Biochemist: Which surface of the target, a bacterial acyl carrier protein, does this nanobody cover?

The target sequence: MEDRDISTGERVVTVVQRLVEERAITRPFSQDDTLTEVGLTSLDAVKLVLLVEDEFNIEIPLSELTVANFRSIATISRLVNRLLTQA

The starting nanobody: QVQLQESGGGLVQAGGSLRLSCAASRSIFNVLAMNWYRQPPGMQRELVATIRASGRTNYADSVKGRFTISRDRARNTVYLQMNSLKPEDTGVYYCNARPAGSGLLDTEDYWGQGTQVTVSS

Predicted structure:
Amino acid sequence: MEDRDISTGERVVTVVQRLVEERAITRPFSQDDTLTEVGLTSLDAVKLVLLVEDEFNIEIPLSELTVANFRSIATISRLVNRLLTQA
Amino acid sequence: QVQLQESGGGLVQAGGSLRLSCAASRSIFNVLAMNWYRQPPGMQRELVATIRASGRTNYADSVKGRFTISRDRARNTVYLQMNSLKPEDTGVYYCNARPAGSGLLDTEDYWGQGTQVTVSS
């Protein structure tokens, strides 16, 4: 419950915002938009994984680094929540 | 497309050392991890060592303290330093790269063709 005060989704938005700002993208986005629709490319994927791992102080298993888990902020948030409750 | 080529394998006596190299044909800056796997005779391929984009490393319990994975980004090369080799370390060693792919993430890896390591007792 308490980790919902600054929800996982809001923290992932912050991470994605850093990458979006690097690309000078000003288009608004939602947690359900795919990250490619936001304007992020495959070259951003390594940075995104590193930023998510740093933000949440986790190491994402290689088996979990999938298109499905990293499709949107919402799917990343679900992955992070799962990893935090299993760690 | 990245091609991986292993080198540095050979025959070595127990207790000896070898250094394997894995050269990439192009920049490997867009990979999530570089891995070494090995396939012992008659057994399935197993993960030996990982170096992640962050620089974090992980090792199989059977090699921890004896093997070291490292990376030279300027040369697009990953190394496996193998010390205190044992006969059970015998096998074909494969280099593997986990790329980001054509979407944000792609689970299709790049593999080398392997290099034989034989540790005689």

Structural biologist: A mostly helical, hydrophobic patch including target Leu35, Val46, Val49, Leu62, Leu65 and Phe70, bordered by the acidic Glu53 and Glu59. All structures and binding outcomes here are computed, not measured. Numbering is sequential along each chain, and every edit is to the binder.

Biochemist: Take Thr50Gly + Arg56Tyr + Arg98Leu + Leu104Trp. Thr50 grazes target Leu62, Arg56 hydrogen-bonds to the Ile58 backbone, Arg98 to the Leu62 and Leu65 backbones, and Leu104 rests on Leu35, Leu40 and Thr41. Is predicted binding unchanged?

Structural biologist: No, it goes down. The candidate has no reliable pose, so I cannot single out an edit. The starting design remains the running best.

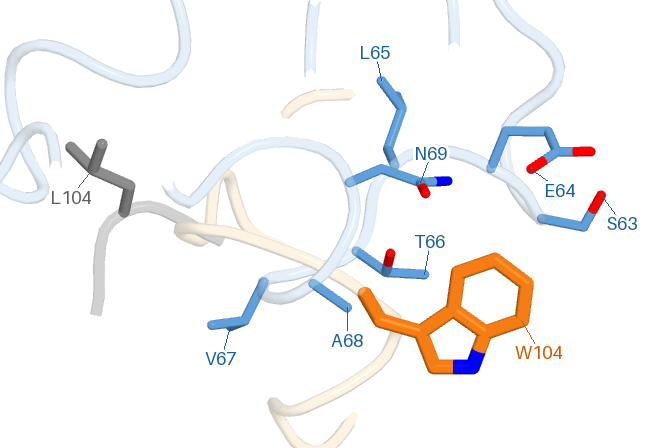
Leu104Trp laid onto the earlier pose near target Leu65, Thr66 and Val67, with the old side chain gray, the new one orange and target residues blue. Throughout, dashed lines are the polar contacts of just the one model drawn; the text follows the consensus of the predictions, so the two can differ.

Biochemist: Next, Asn30Thr + Arg52Leu + Asn58Lys + Arg98Leu. Asn30 brushes target Ser42, Leu43 and Val46, and Asn58 brushes Glu59. Arg52 salt-bridges Glu53 and Glu59 and bonds to the Ile60 backbone; Arg98 is as before. Does this candidate lose predicted affinity?

Structural biologist: Yes, and again the placement is uncertain. Removing a positive charge from the acidic border is a plausible cause, but it is not isolated.

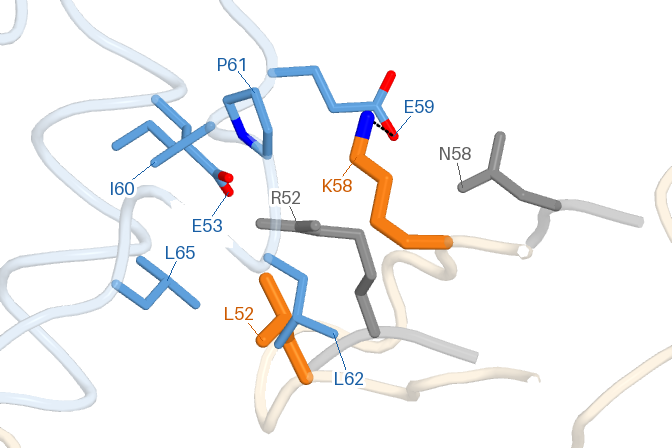
Arg52Leu and Asn58Lys near target Glu53, Glu59 and Ile60.

Biochemist: In CDR3, Leu105 lies against target Leu65, Thr66, Val67 and Phe70, while Asp109 has no steady partner. With Arg98 and Leu104 placed as before, is Arg98Leu + Leu104Phe + Leu105Met + Asp109Tyr predicted to be enhancing, neutral or detrimental?

Structural biologist: Enhancing, and it becomes the running best. Phe104 keeps the leucine's partners and adds target Thr36, Asp44, Ala45 and Leu48. Met105 reaches Ala45 and Val49, while Leu98 and Tyr109 just touch Leu62. Fuller coverage of the hydrophobic patch probably outweighs the arginine's lost hydrogen bonds, though the edits share the credit.

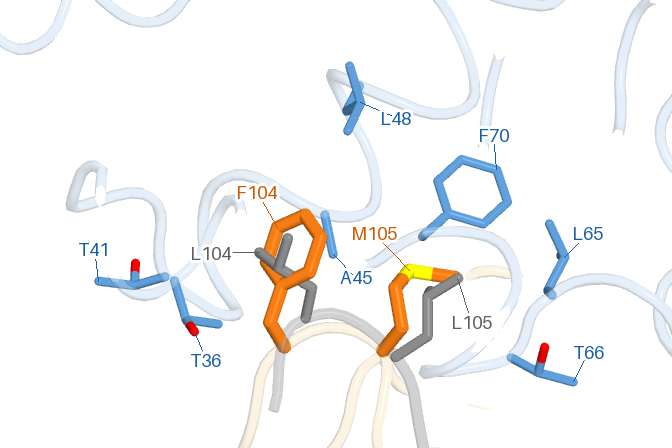
Leu104Phe and Leu105Met among target Thr36, Ala45, Leu48, Leu65 and Phe70.

Biochemist: Asn30 now sits against target Leu43 and Val46, and Phe104 in the pocket around Leu35 and Leu48. So if I introduce Asn30Ser + Phe104Leu, does predicted binding go down?

Structural biologist: Yes, it drops, and no dependable pose emerges. Leucine may underfill that pocket, though the serine could also matter.

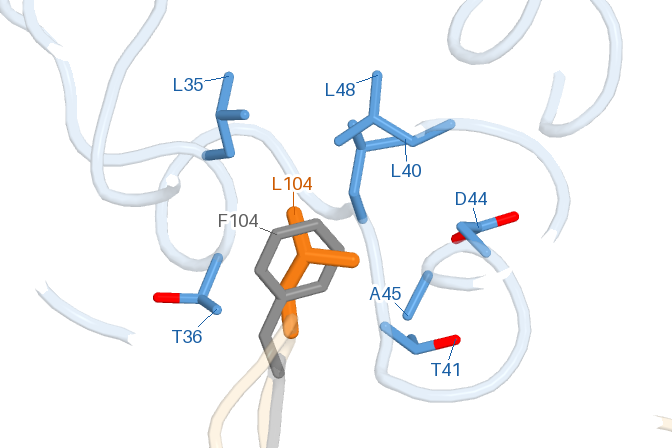
Phe104Leu beside target Leu35, Leu40, Thr41 and Leu48.

Biochemist: Val31 in CDR1 grazes target Val46, and Pro99 in CDR3 makes no lasting contact. Which direction does modelled binding move with Val31Ile + Pro99Ala?

Structural biologist: Sharply upward, giving a new running best. The edited residues' contacts are unchanged and don't explain it. Elsewhere, Phe104 reaches target Phe70, and Asn30 and Thr107 bond to the backbones of Ser42 and Leu65, respectively, although Arg52 leaves Leu62. Perhaps removing proline lets CDR3 settle, but the isoleucine may contribute too.

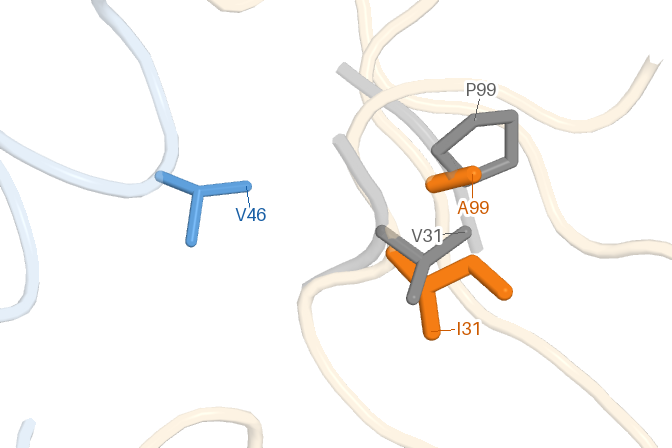
Val31Ile and Pro99Ala, with target Val46.

Biochemist: Ala53 in CDR2 lightly touches target Val46 and Leu50. In which direction does Ala53Phe push predicted binding?

Structural biologist: Downward. The ring packs against both, while Asn30 loses its bond to target Ser42. The bulk may nudge neighbouring loops; more hydrophobic contact alone is not enough.

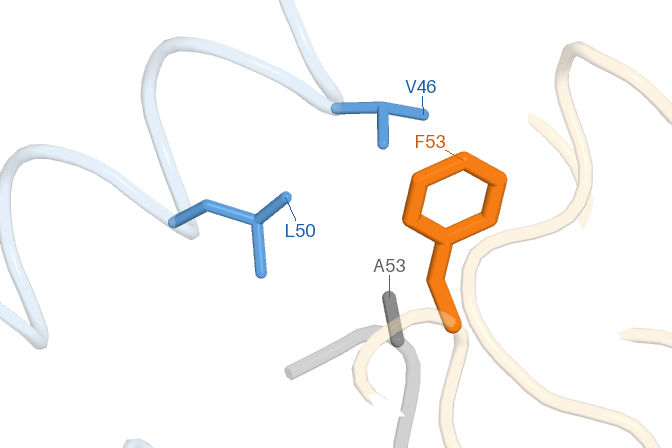
Ala53Phe beside target Val46 and Leu50.

Biochemist: Leu32 packs against target Val46, Val49 and Leu65. Asn35 skims Leu62, Ser54 skims Leu50 and Glu53, and Asp106 skims Val67. Does Leu32Pro + Asn35Glu + Ser54Ile + Asp106Pro leave predicted binding unchanged?

Structural biologist: No, it falls. Ile54 settles on target Leu50, but Pro32 misses Val49, and Phe104 loses Leu35 and Leu48. Glu35 and Pro106 make only glancing contacts. The prolines may distort their loops, though neither is tested alone.

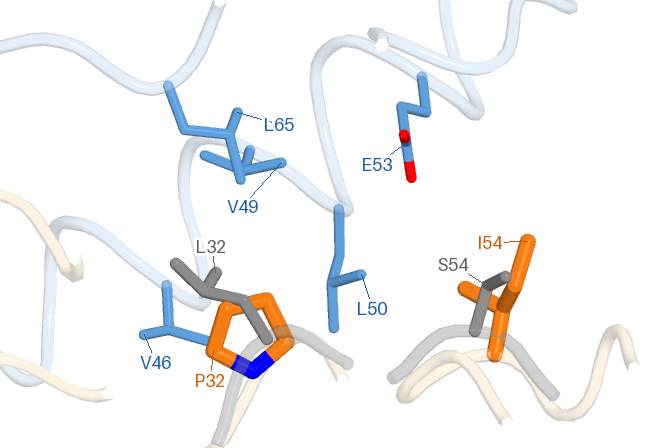
Leu32Pro and Ser54Ile near target Val46, Val49, Leu50 and Leu65.

Biochemist: In the running best, Asn58 hydrogen-bonds to target Glu59. Does the Asn58His candidate lose predicted affinity?

Structural biologist: No, it gains, and becomes the running best. His58 keeps that bond, and Arg52 regains target Leu62, though Asn30 lets go of Ser42. The imidazole may suit the acidic border better, but the contacts barely explain the gain.

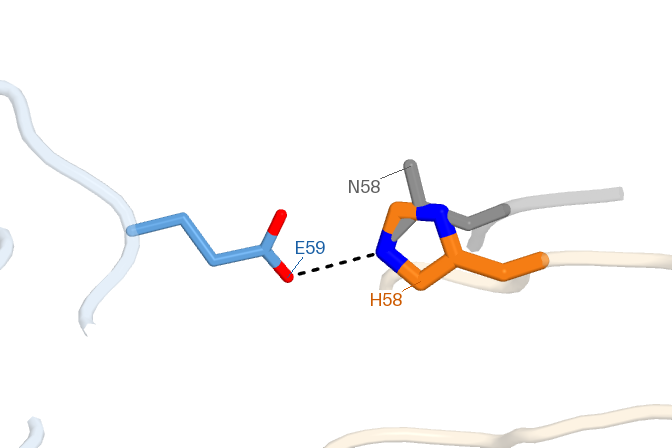
Asn58His beside target Glu59.

Biochemist: Asn30 now only brushes target Leu43 and Val46, and Leu32 still covers Val46, Val49 and Leu65. How would you classify the predicted effect of Asn30Val + Leu32Gly?

Structural biologist: Strongly detrimental. Val30 and Gly32 hardly touch the target. Binder Phe29 and Ile31 pick up contacts, but Met105 and Thr107 lose their bonds to the backbones of target Val67 and Leu65. Glycine probably leaves a hole over the hydrophobic patch.

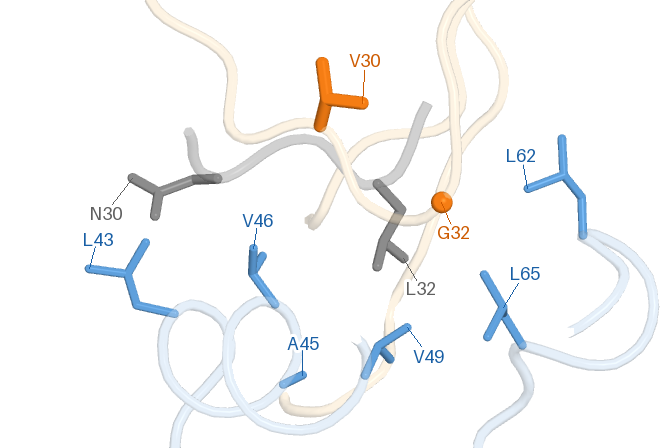
Leu32Gly and Asn30Val near target Leu43, Val46, Val49 and Leu65.

Biochemist: Leu32 has those same partners, and Ser102 grazes target Ser42. If I introduce Leu32Ile + Ser102Leu, does predicted binding go down?

Structural biologist: Yes, steeply. Ile32 only skims target Val46, Leu62 and Leu65, Leu102 still just grazes Ser42, and the same CDR3 backbone bonds disappear. Branching close to the main chain may fit poorly at 32, although Leu102 could share the blame.

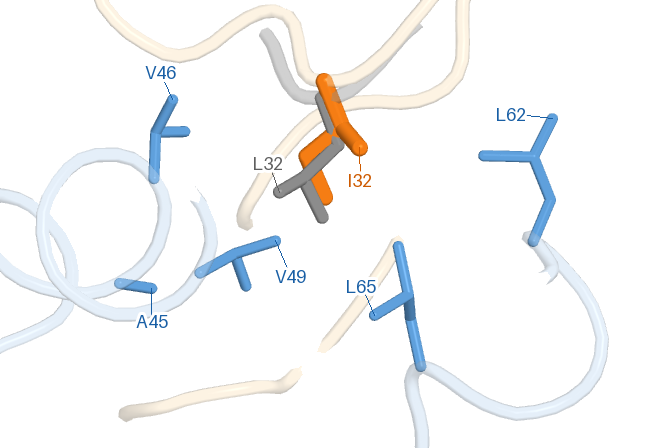
Leu32Ile near target Val46, Val49, Leu62 and Leu65.

Biochemist: Thr107 hydrogen-bonds to the target's Leu65 backbone. Which way does modelled binding move with Thr107Trp?

Structural biologist: Downward. Trp107 keeps the bond and covers target Ala45, Val46, Val49 and Leu65. However, Met105 loses Leu65 and its bond to Val67, and Ala33 loses Leu62. The indole seems to crowd a surface its neighbours already occupy.

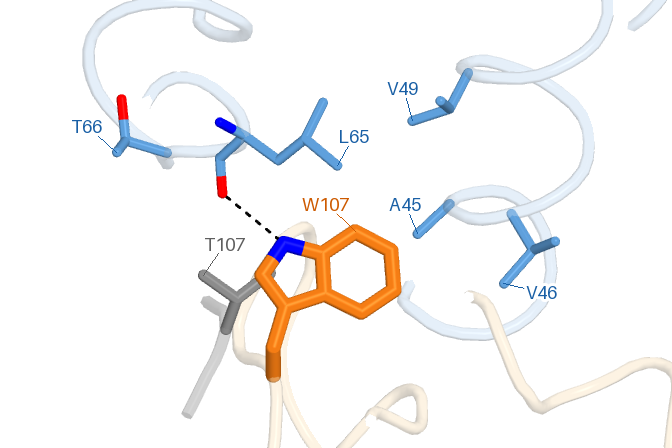
Thr107Trp against target Ala45, Val46, Val49 and Leu65.

Biochemist: Thr50 now has no stable partner. Arg52 still pairs with target Glu53 and Glu59, bonds to Ile60 and rests on Leu62. In which direction does Thr50Val + Arg52Tyr push predicted binding?

Structural biologist: Downward. Val50 skims target Leu62, while Tyr52 lies on Pro61, Leu62 and Leu65 and bonds to the Leu62 backbone. Arg56 takes over Glu53 and Ile60, but His58 loses Glu59. Both candidates lacking Arg52 fare worse, suggesting its charge matters, though each carries other edits.

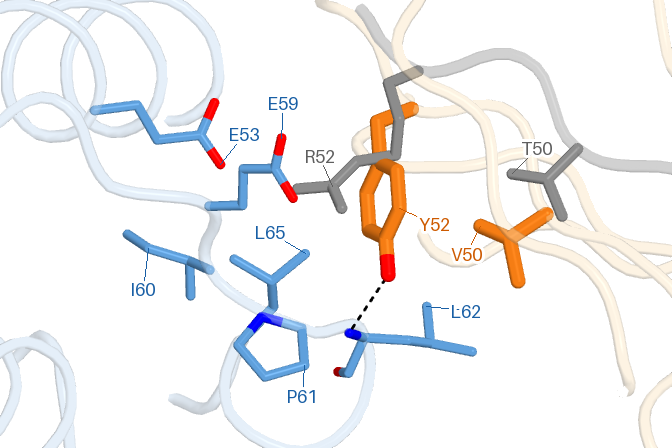
Arg52Tyr and Thr50Val near target Glu53, Glu59, Pro61 and Leu62.

Biochemist: Phe29 and Ile31 each brush target Val46. Does Phe29Trp + Ile31Glu leave predicted binding unchanged?

Structural biologist: No, it declines. Trp29 finds no steady partner, and Glu31 still brushes target Val46. A charge beside a hydrophobic surface may be costly, but the contacts reveal little.

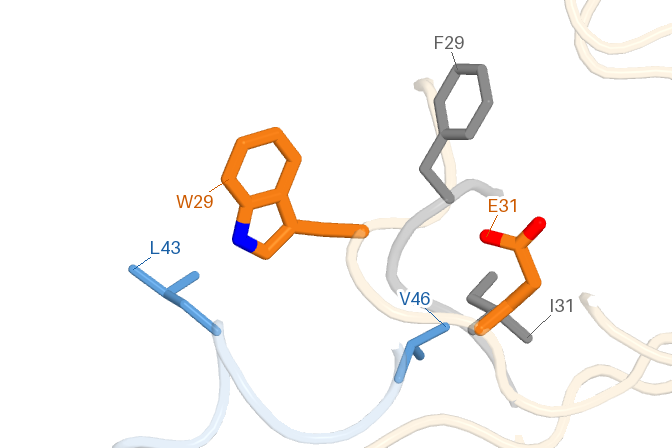
Ile31Glu and Phe29Trp near target Leu43 and Val46.

Biochemist: Phe104 fills the pocket of target Leu35, Thr36, Leu40, Thr41, Asp44, Ala45, Leu48 and Phe70. Does the Phe104Tyr candidate lose predicted affinity?

Structural biologist: Yes, it does. Tyr104 hydrogen-bonds to the target's Phe70 backbone but gives up Leu35, Asp44 and Ala45, and Met105 loses its bond to Val67. Accommodating the hydroxyl probably shifts the ring from its best seat.

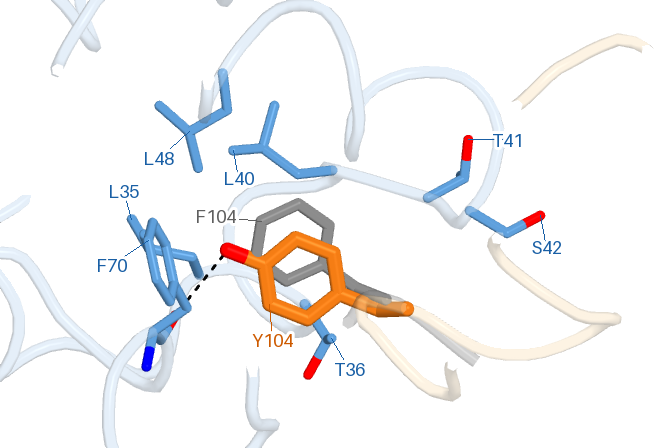
Phe104Tyr among target Thr36, Leu40, Leu48 and Phe70.

Biochemist: Gly103 is in slight contact with target Ser42. Is Gly103Ala predicted to be enhancing, neutral or detrimental?

Structural biologist: About neutral, so the running best stays. Ala103 touches target Ser42 just as lightly, and the methyl apparently has room but little to grip.

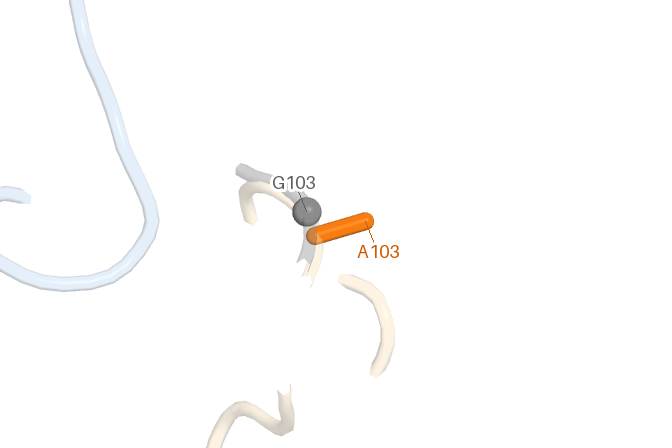
Gly103Ala, with no target residue close enough to be drawn.

Biochemist: Arg56 now salt-bridges target Glu59, and Tyr109 grazes Leu62. So with Arg56Tyr + Tyr109Asn, does predicted binding go down?

Structural biologist: Yes, by a lot. Tyr56 lies against target Glu59 without the charge pairing, and Asn109 has no steady contact. Leu32 also loses Val49, and Phe104 loses Leu35 and Leu48. The missing salt bridge is a likely contributor, but either edit could unsettle the pose.

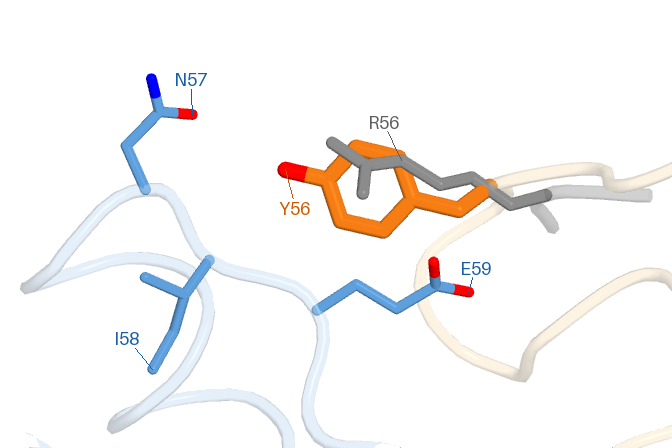
Arg56Tyr near target Asn57, Ile58 and Glu59.

Biochemist: Leu98 rests on target Leu62, Ala100 on Ser42, and Phe104 in its pocket. Met105 covers Ala45, Val49, Leu65 and Phe70 and bonds backbone to backbone with Val67. Which direction does modelled binding move with Leu98Pro + Ala100Leu + Phe104Pro + Met105Pro?

Structural biologist: Far downward, with no trustworthy pose. Prolines restrict the backbone and lack an amide hydrogen to donate. Here they also replace major packing side chains, so CDR3 probably loses both shape and grip.

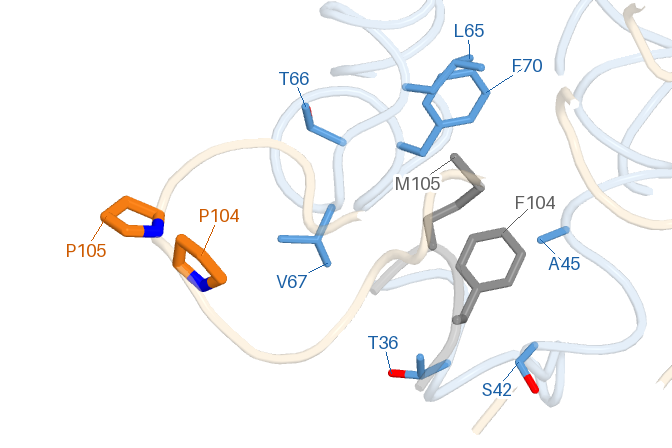
Phe104Pro and Met105Pro laid onto the earlier pose near target Thr36, Ala45, Leu65, Val67 and Phe70.

Biochemist: Asn30 brushes target Leu43 and Val46, and Leu32 covers Val46, Val49 and Leu65. In which direction does Asn30Val + Leu32Tyr push predicted binding?

Structural biologist: Nowhere much, and the running best stays. Val30 skims target Val46, while Tyr32 keeps the leucine's partners and adds Ala45, perhaps offsetting the backbone bonds that Met105 and Thr107 lose. This differs from the Asn30Val + Leu32Gly candidate only at 32, so that large drop points to the glycine.

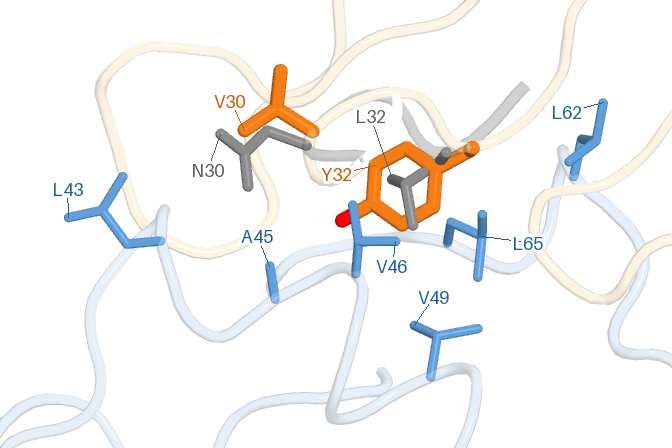
Leu32Tyr and Asn30Val near target Ala45, Val46, Val49 and Leu65.

Biochemist: Consider Phe104 again, seated among target Leu35, Leu48, Phe70 and their neighbours. Does Phe104Trp leave predicted binding unchanged?

Structural biologist: No, it falls heavily. Trp104 retains much of the pocket and bonds to the target's Phe70 backbone, but Met105 and Thr107 lose their backbone bonds, and Ala33 loses Leu62. The larger ring likely pries the loop out of position.

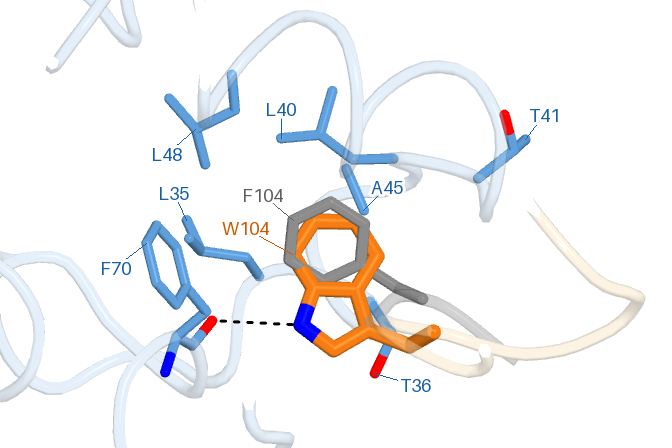
Phe104Trp among target Leu35, Leu40, Ala45, Leu48 and Phe70.

Biochemist: Which design is best overall?

Structural biologist: The one carrying Val31Ile + Asn58His + Arg98Leu + Pro99Ala + Leu104Phe + Leu105Met + Asp109Tyr. It has a confidently modelled interface and is predicted to bind far better than the start.

Its sequence: QVQLQESGGGLVQAGGSLRLSCAASRSIFNILAMNWYRQPPGMQRELVATIRASGRTHYADSVKGRFTISRDRARNTVYLQMNSLKPEDTGVYYCNALAAGSGFMDTEYYWGQGTQVTVSS

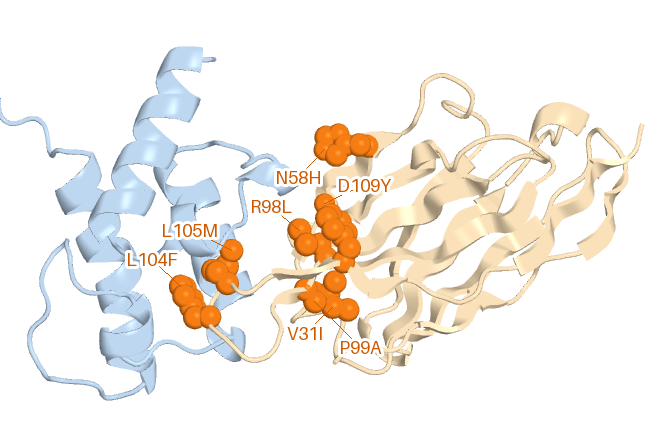
The whole final complex, with the target pale blue, the binder pale orange and side chains that differ from the start as orange spheres.

Biochemist: So what does this target want from a binder?

Structural biologist: The predictions favor a closely fitted hydrophobic centre with a positively charged flank. Binder position 104 does best with phenylalanine in the pocket around target Leu35, Leu48 and Phe70. Beside it, Met105 and Thr107 hold the backbones of target Val67 and Leu65. Position 32 needs a side chain that covers target Val46, Val49 and Leu65, as leucine or tyrosine does, while Ala33 and Leu98 cover Leu62. Arg52, Arg56 and His58 meet the target's acidic border at Glu53 and Glu59.

The predictions disfavor tyrosine or tryptophan at 104, glycine at 32, and big rings at 53 or 107. Less certainly, because those edits come in groups, they disfavor isoleucine at 32, new prolines in the contact loops and removing either CDR2 arginine. An added contact often fails to pay when it disturbs those already in place.